Substitutions in an antibody Fv against a Vibrio MarR family regulator

The antibody covers a largely helical surface of its target, a MarR family transcriptional regulator from Vibrio. The surface extends onto neighboring strands and loops and includes several arginines, polar side chains and a patch of leucines and phenylalanines. Nothing here is measured in a laboratory: every structure and every effect is a computational prediction.

Target sequence: MKQSRLRDNHKPIYAILWLLERSGGPDKPVPSSTLANLIERSVMTYELNRKNYNRTCRTLVEHGMLARIRDSHNGRVFFNLTDKSREIAEQCFLDVFNMPLEAFLRGE

Starting Fv: VH: EVHLQQSGPELVKPGASVKMSCKTSGYTSILSDIHWMKQSHGKSLEWIGGINLSFRLKTYNQKFKVRATLTVGRSSSTAYMDLRSLTSEDSAVYYCVRIDELDDILTGVWGAGTTVTVSS VL: DIVLTQSPGSLTVSLGQRATISCRASESISDDGYKYLHWYQQKPGQSPKLLIYRASNLAFGIPARFNGSGSGTDFALTINPVEADDVATYFCQQYFQSPITFGGGTKLEIK

Structure prediction before any mutation:
Amino acid sequence: MKQSRLRDNHKPIYAILWLLERSGGPDKPVPSSTLANLIERSVMTYELNRKNYNRTCRTLVEHGMLARIRDSHNGRVFFNLTDKSREIAEQCFLDVFNMPLEAFLRGE
Amino acid sequence: EVHLQQSGPELVKPGASVKMSCKTSGYTSILSDIHWMKQSHGKSLEWIGGINLSFRLKTYNQKFKVRATLTVGRSSSTAYMDLRSLTSEDSAVYYCVRIDELDDILTGVWGAGTTVTVSS
Amino acid sequence: DIVLTQSPGSLTVSLGQRATISCRASESISDDGYKYLHWYQQKPGQSPKLLIYRASNLAFGIPARFNGSGSGTDFALTINPVEADDVATYFCQQYFQSPITFGGGTKLEIK
């Protein structure tokens, strides 16, 4: 398996997290299940492989590109961007959706 | 507080198309989804696809992708499913389901269903 | 696709007894403590109703006599004590991997 597929999987992760930060999601950490569901919908012609998604998330956390938060009450895993990933997140959004955020949010 | 109104029953001939509606009320968030499920008489449920209400992002079960189209009417708070090229195997009750999540509490509200009957 | 196998297909119990329904997934639907499984109740002539989300959390308004458990590939719904109002078909559902899939259902009847 080429590393490019793993790296391609990271762009939707950053794009969706950045979208949620910018569109008024005041609870910045995002449940892993919600993130995966929105990623799957953003790649309209491709089904998300949950095992690869989970592996990618773990790798990104190890490299400081995602912050992982575990809820102490129910053990759920949440993710947030880090300063490092925020630096490239807007470009990842453009790469994934091929339009700027304002157009995306106003589009129908 | 959330409730769903599904369109009425449909009786159609093989080869026809049907477009069902699902009007939702109550507060929507950027995480609110509508999913569509098929249930043939006396059988389990099959997932057709889902659509996010705010971003209109959608996913299909590949089994239905060629024949199904999910859309949302922005101003009417209504989700639609267009199902094409119907056969007798498509006779079923079709449900819309609104999924919301707030503070780790998940809610799932089901519509009453739209019965589709495909007969000669 | 992830196949969910429910057992038994039907179950007849006396009022006040314990009913246990099994749902086995063809591959793990748990990861990092998160369990991608819901349980639904469908009474005759009605639409399904969410009973339990994420394997063990009671949905709003669901009585505590419903209990969900399990992880990995093996999950269970327990009803204790069974009441007359529980006559229904019960479905498990996974959303770990697209497509979302359902178990075949378990019909609960009262003697």

Residues are numbered sequentially along each chain, without an antibody numbering scheme. Each candidate is built from and compared with the parent, the best design up to that point.

1. Heavy-chain R56H, in CDR-H2, lowers predicted affinity. The arginine only grazes target G107, and with histidine the complex cannot be modelled reliably. So marginal a contact does not explain the loss, and the starting design remains the parent.

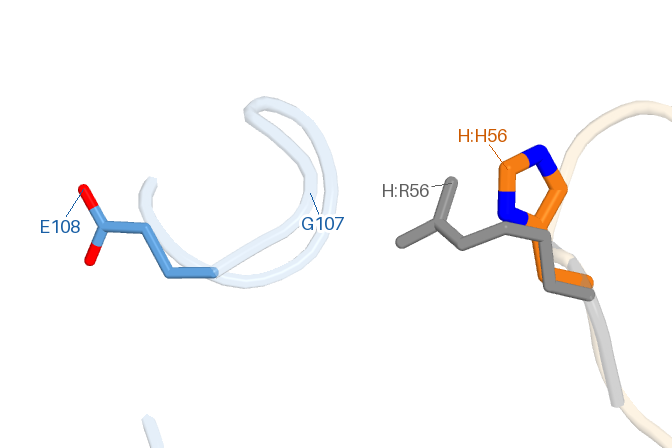
Heavy-chain R56H near target G107 and E108, with the old side chain in gray, the new one in orange and target residues in blue. Each close-up shows one of several predicted models, with close polar atoms joined by dashes; the description keeps to bonds found in a majority of the models.

2. With light-chain Y36D, in CDR-L1, computed binding goes up. The tyrosine lies against target R50 and hydrogen-bonds to it, whereas the aspartate just brushes target S33. Light-chain Y95 also exchanges a backbone hydrogen bond to R50 for packing against target N37. No new salt bridge accounts for the gain, though a small acidic residue may suit this arginine-rich region. This candidate becomes the parent.

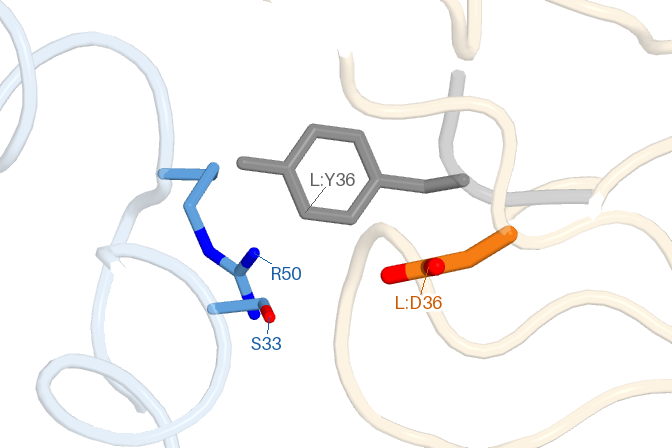
Light-chain Y36D with target S33 and R50.

3. Heavy-chain I30D and L57F together weaken the modelled interaction. In CDR-H1, the aspartate replaces glancing contacts with target L20, S23 and G25 by a hydrogen bond to S23. In CDR-H2, the phenylalanine keeps the leucine's packing on target R41 and F104 and extends it to L19, S42 and F97. The added contacts bring no net benefit, and the pair alone does not show which substitution is responsible. Neither is kept.

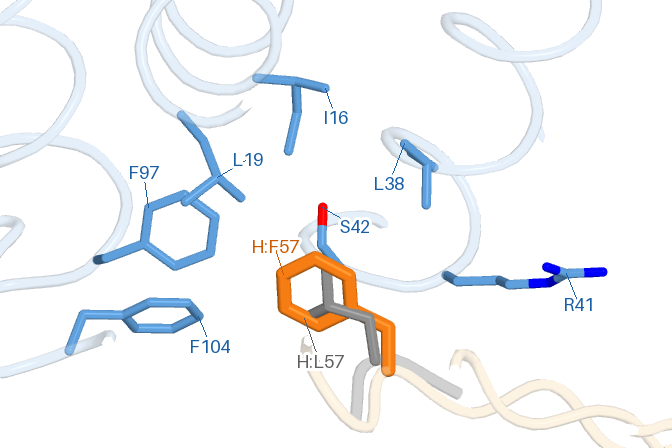
Heavy-chain L57F among target L19, R41, S42, F97 and F104.

4. The light-chain pair Y34N and Y95Q ranks lower than the parent. In CDR-L1, Y34 packs against target S32 and S33 and hydrogen-bonds to the S32 backbone; asparagine retains S33 and bonds to target R76. In CDR-L3, position 95 goes from packing on target N37 to a backbone hydrogen bond with it. Among other shifts, light-chain D32 loses its salt bridge to target R68. Reduced packing from smaller side chains may contribute, but the effects cannot be separated, and the pair is dropped.

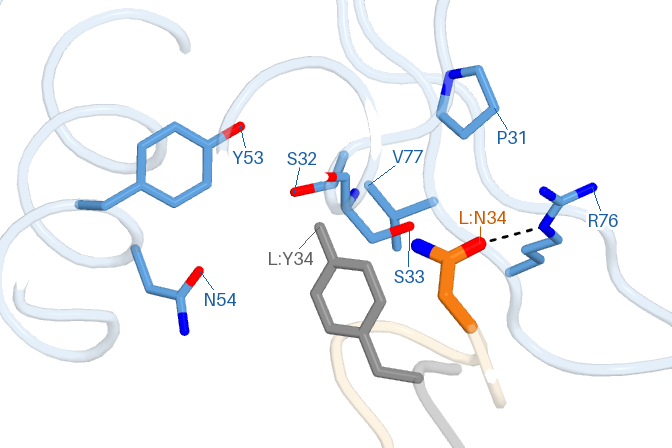
Light-chain Y34N with target S32, S33 and R76.

5. Heavy-chain D33A, in CDR-H1, is computed to be strongly unfavorable. The aspartate forms a salt bridge with target R41, and the alanine variant yields no dependable model of the complex. Alanine removes both the charge and most of the side chain, so it probably leaves R41 without a partner at this position. The parent is unchanged.

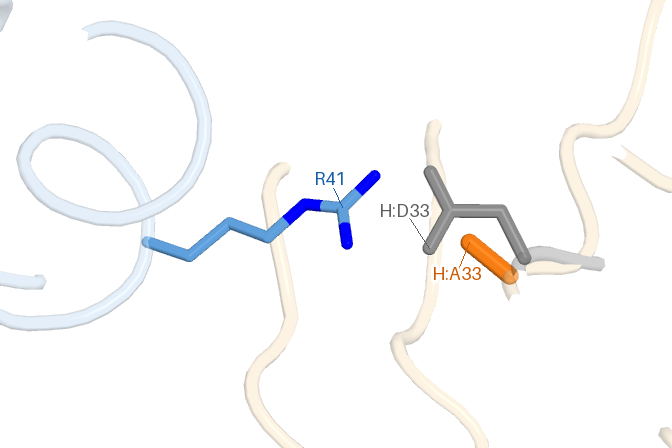
Heavy-chain D33A beside target R41.

6. Combining heavy-chain D103Y with light-chain D32Y leaves predicted affinity about the same. In CDR-H3, position 103 goes from a faint contact with target K28 to packing against it, and adds a backbone hydrogen bond to target R76. In CDR-L1, the new tyrosine gives up the salt bridge to target R68, stays against V77, and packs on N54 while bonding to its backbone. Gains and losses may offset each other, and the pair is not adopted.

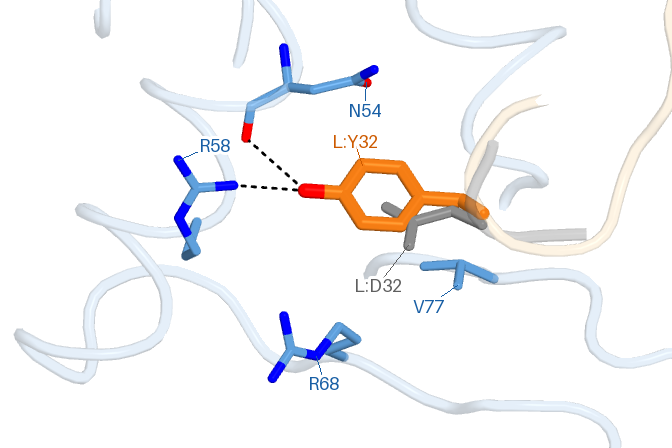
Light-chain D32Y with target N54, R58, R68 and V77.

7. Light-chain Y95R sends computed binding sharply down. The tyrosine rests against target N37, while the arginine variant has no reliably predicted binding mode. A plausible cause is that a positive charge replaces an aromatic ring close to target R41. The parent keeps Y95.

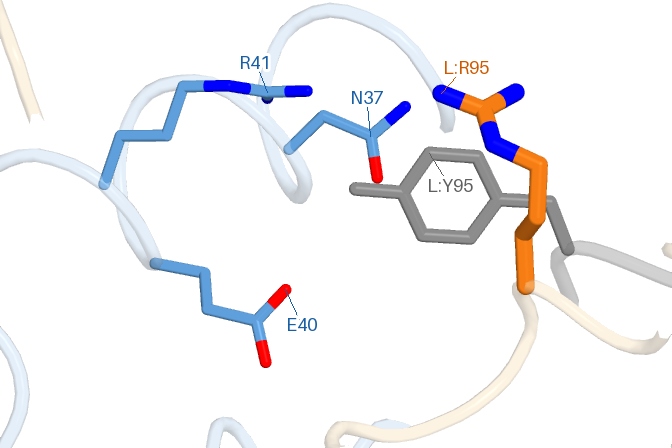
Light-chain Y95R near target N37, E40 and R41.

8. Heavy-chain L57F on its own ranks level with the parent. The ring again reaches target L19, S42 and F97 in addition to R41 and F104, but neighboring heavy-chain F55 loses its packing on target L105. The patch appears to accept a larger hydrophobic residue without rewarding it, so leucine stays. This result points toward I30D as the liability in candidate 3.

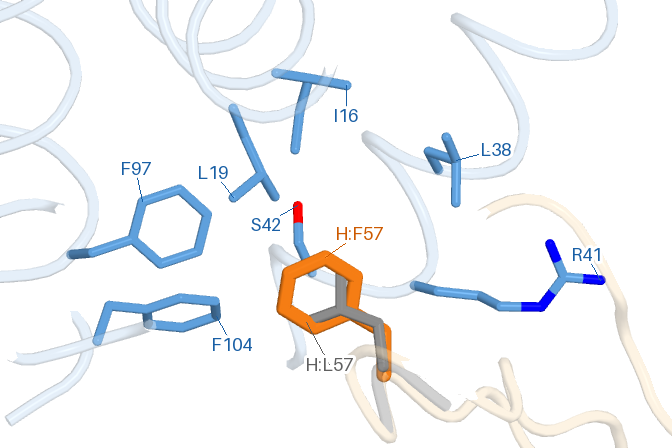
Heavy-chain L57F with target L19, R41, S42, F97 and F104.

9. For heavy-chain L31P, in CDR-H1, predicted affinity is much lower. The leucine packs against target T34, and with proline no trustworthy complex emerges. Proline has a shorter reach and restricts the backbone, so it may both remove that packing and distort the loop. It is not carried forward.

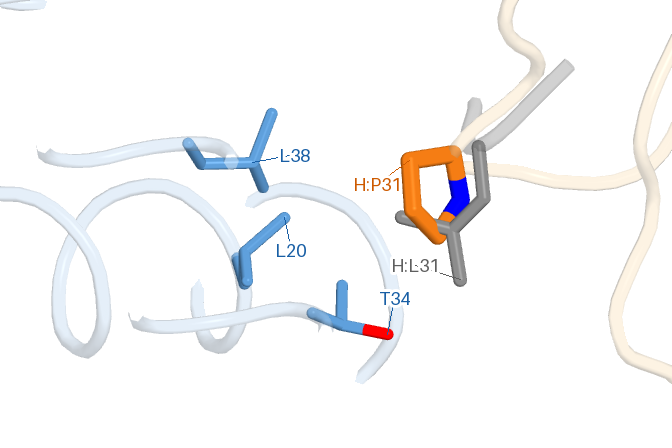
Heavy-chain L31P near target L20, T34 and L38.

10. Heavy-chain D33V is computed to be roughly neutral. Valine replaces the salt bridge to target R41 with packing against the same arginine, and light-chain F96 loses its contact with target R50. Set beside the alanine result, this suggests that position 33 needs enough side chain to engage R41, but not necessarily a charge. The parent stays as it is.

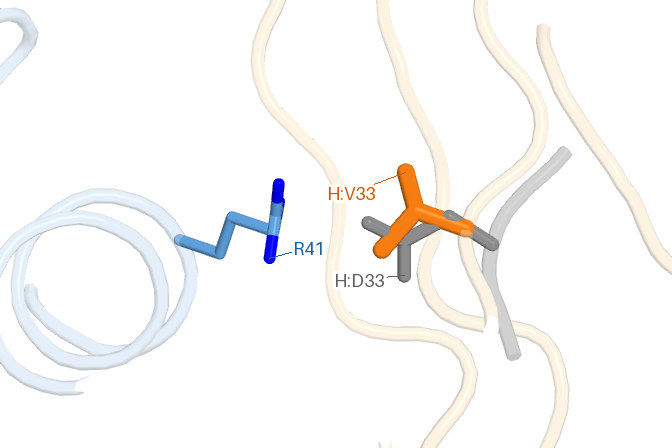
Heavy-chain D33V beside target R41.

11. With heavy-chain L57I, the modelled interaction gets much weaker. Leucine lies against target R41 and F104, but its isomer gives no credible docked structure. Since phenylalanine is tolerated, shape is a likelier cause than size or hydrophobicity: isoleucine branches next to the backbone, where leucine and phenylalanine do not. Leucine is retained.

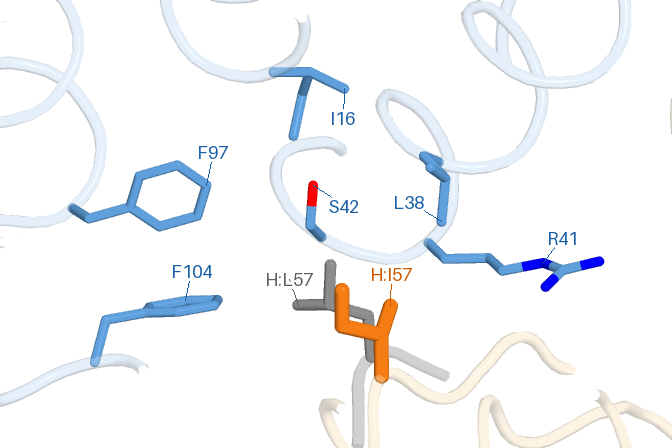
Heavy-chain L57I with target R41, S42, F97 and F104.

12. Heavy-chain D33E with light-chain Y34R raises predicted affinity. The longer glutamate preserves the salt bridge to target R41. The arginine still packs on target S33, but loses the tyrosine's contacts with S32 and sits near the like charge of target R50. Elsewhere, heavy-chain I30 and N52 gain packing on target S23 and L38, respectively, and light-chain Y95 gains a hydrogen bond to R41. A closer fit around R41 may outweigh the repulsion, although neither substitution can be credited alone. Both enter the new parent.

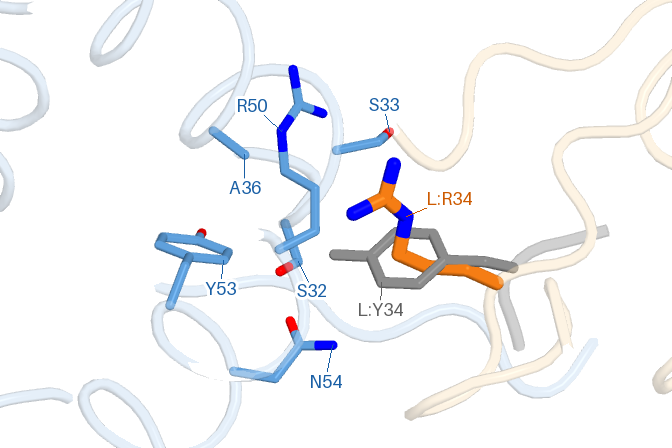
Light-chain Y34R with target S32, S33 and R50.

13. Heavy-chain L102D, in CDR-H3, is computed to be favorable. Neither leucine nor aspartate makes a persistent contact with the target, so the contacts do not explain the improvement. An effect on loop conformation or a longer-range attraction to the basic surface is possible. This candidate becomes the parent.

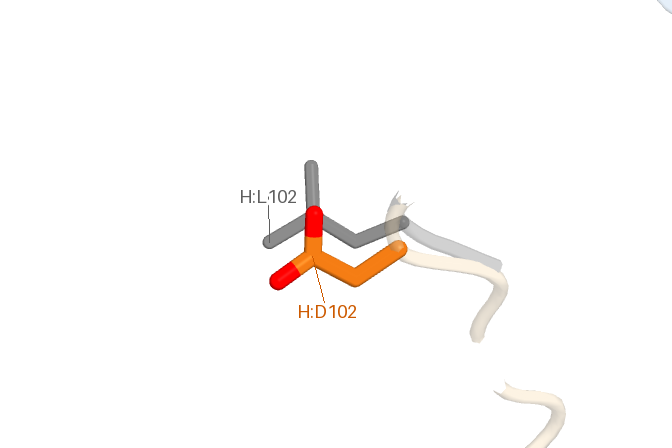
Heavy-chain L102D, with no target residue close enough to be drawn.

14. Light-chain R34E leaves computed binding essentially unchanged. The arginine's packing on target S33 and its proximity to R50 give way to a salt bridge with target R76, and light-chain D32 gains another with target R58. Although the charges look better matched, lost packing or the cost of desolvating them may cancel the benefit. The parent keeps R34.

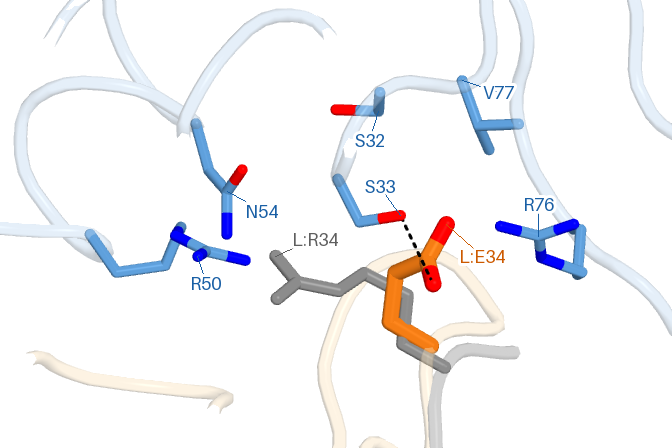
Light-chain R34E with target S33, R50 and R76.

15. The heavy-chain pair I30D and L31Y ranks lower. Aspartate trades the isoleucine's packing on target L20 and S23 for a hydrogen bond to S23, while tyrosine keeps the leucine's contact with target T34 and also reaches L20. Heavy-chain E101 loses its hydrogen bond to T34. Whatever the tyrosine contributes, it does not offset the pair's costs, and neither substitution is kept.

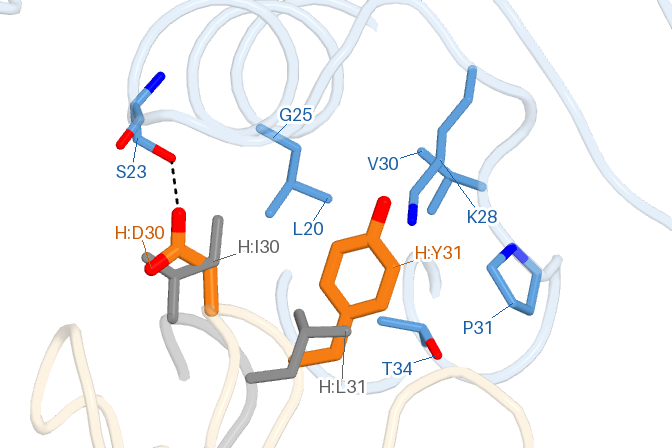
Heavy-chain L31Y and I30D with target L20, S23 and T34.

16. Heavy-chain I30D alone makes the modelled interaction weaker. Packing on target L20 and S23 again gives way to a hydrogen bond to S23, and heavy-chain E101 again loses its bond to target T34. New packing by light-chain D31 and F96, on target N54 and K51 respectively, does not compensate. All three candidates containing I30D rank below their parents, which suggests that a carboxylate is a poor replacement for a hydrophobic group beside L20. Isoleucine stays.

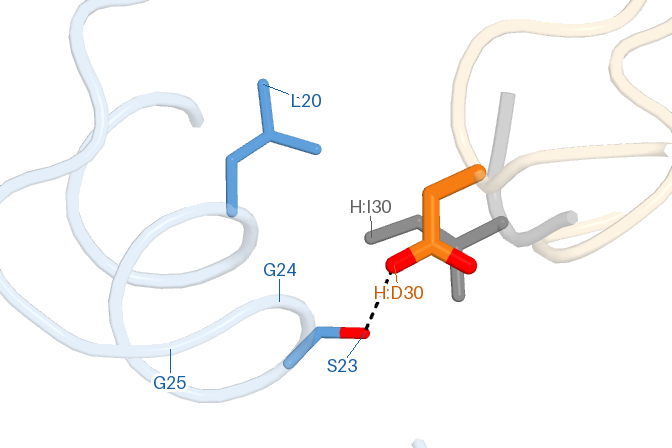
Heavy-chain I30D with target L20, S23, G24 and G25.

17. With light-chain P99Q, in CDR-L3, predicted affinity is far lower. The proline has only a slight contact with target E47, and the glutamine has no lasting one. The wider interface rearranges: heavy-chain L57 leaves target F104, heavy-chain T59 shifts from target E40 to R41, and light-chain S98 gains contacts with target N37. The proline probably matters by holding the loop's shape, and it is retained.

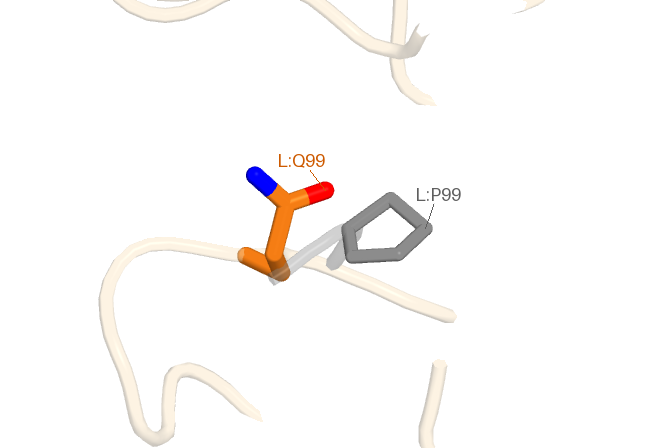
Light-chain P99Q, with the old binder laid onto the new pose and no target residue close enough to be drawn.

18. Heavy-chain D103P drives computed binding far down. The aspartate lightly touches target K28 and R76, whereas proline packs against target S33 and T34. Adjacent heavy-chain D104 moves away from target D71 but loses its salt bridge to R76, and heavy-chain L57 loses target F104. Because tyrosine is tolerated here in candidate 6, albeit as part of a pair, a backbone constraint on CDR-H3 is a likelier cause than the missing charge. The substitution is not adopted.

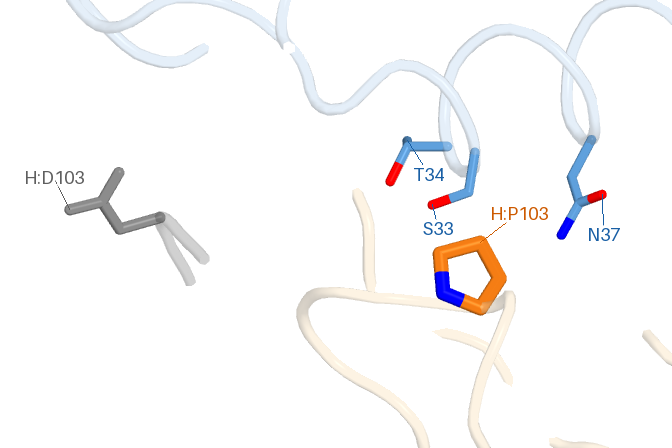
Heavy-chain D103P near target S33, T34 and N37, with the old binder laid onto the new pose.

The best design overall is candidate 13, which carries heavy-chain D33E and L102D with light-chain Y34R and Y36D. Its predicted affinity is far higher than that of the starting Fv, and its interface is modelled with confidence.

Final Fv: VH: EVHLQQSGPELVKPGASVKMSCKTSGYTSILSEIHWMKQSHGKSLEWIGGINLSFRLKTYNQKFKVRATLTVGRSSSTAYMDLRSLTSEDSAVYYCVRIDEDDDILTGVWGAGTTVTVSS VL: DIVLTQSPGSLTVSLGQRATISCRASESISDDGRKDLHWYQQKPGQSPKLLIYRASNLAFGIPARFNGSGSGTDFALTINPVEADDVATYFCQQYFQSPITFGGGTKLEIK

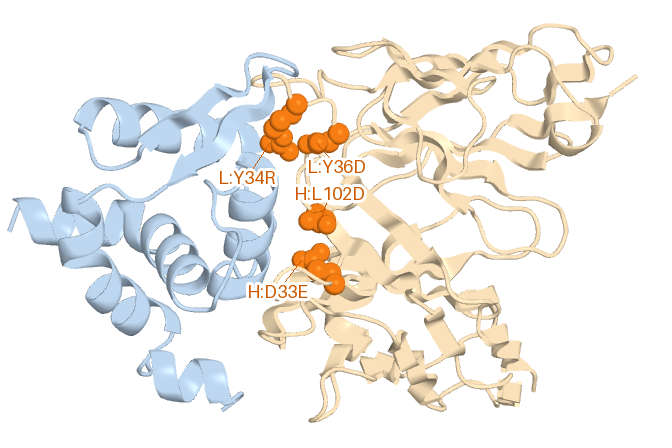
The final complex, with the target in pale blue, the binder in pale orange and side chains that differ from the start as orange spheres.

The predictions favor a binder that surrounds target R41, using heavy-chain E33 for a salt bridge, heavy-chain H35 and light-chain Y95 for hydrogen bonds, and heavy-chain L57 for packing. Heavy-chain position 33 accepts an acid or valine. The target's hydrophobic patch of L19, L20, F97, F104 and L105 is best served by nonpolar residues at heavy-chain 30, 55 and 57, with leucine or phenylalanine at 57, while heavy-chain L31 covers target T34.

On the basic side of the target, the favored design pairs heavy-chain E101 and D104 with R76 and light-chain D32 with R68, and places light-chain F96 and Q97 against R50. Aspartate is preferred to the original residues at light-chain 36 and heavy-chain 102, although neither forms a salt bridge, and light-chain 34 takes either charge.

The predictions disfavor aspartate at heavy-chain 30, alanine at 33, histidine at 56, isoleucine at 57 and proline at 31 or 103, as well as arginine at light-chain 95 and glutamine in place of light-chain P99. Added contacts alone do not reliably raise predicted affinity against this target, and side-chain shape and loop geometry appear to matter as much.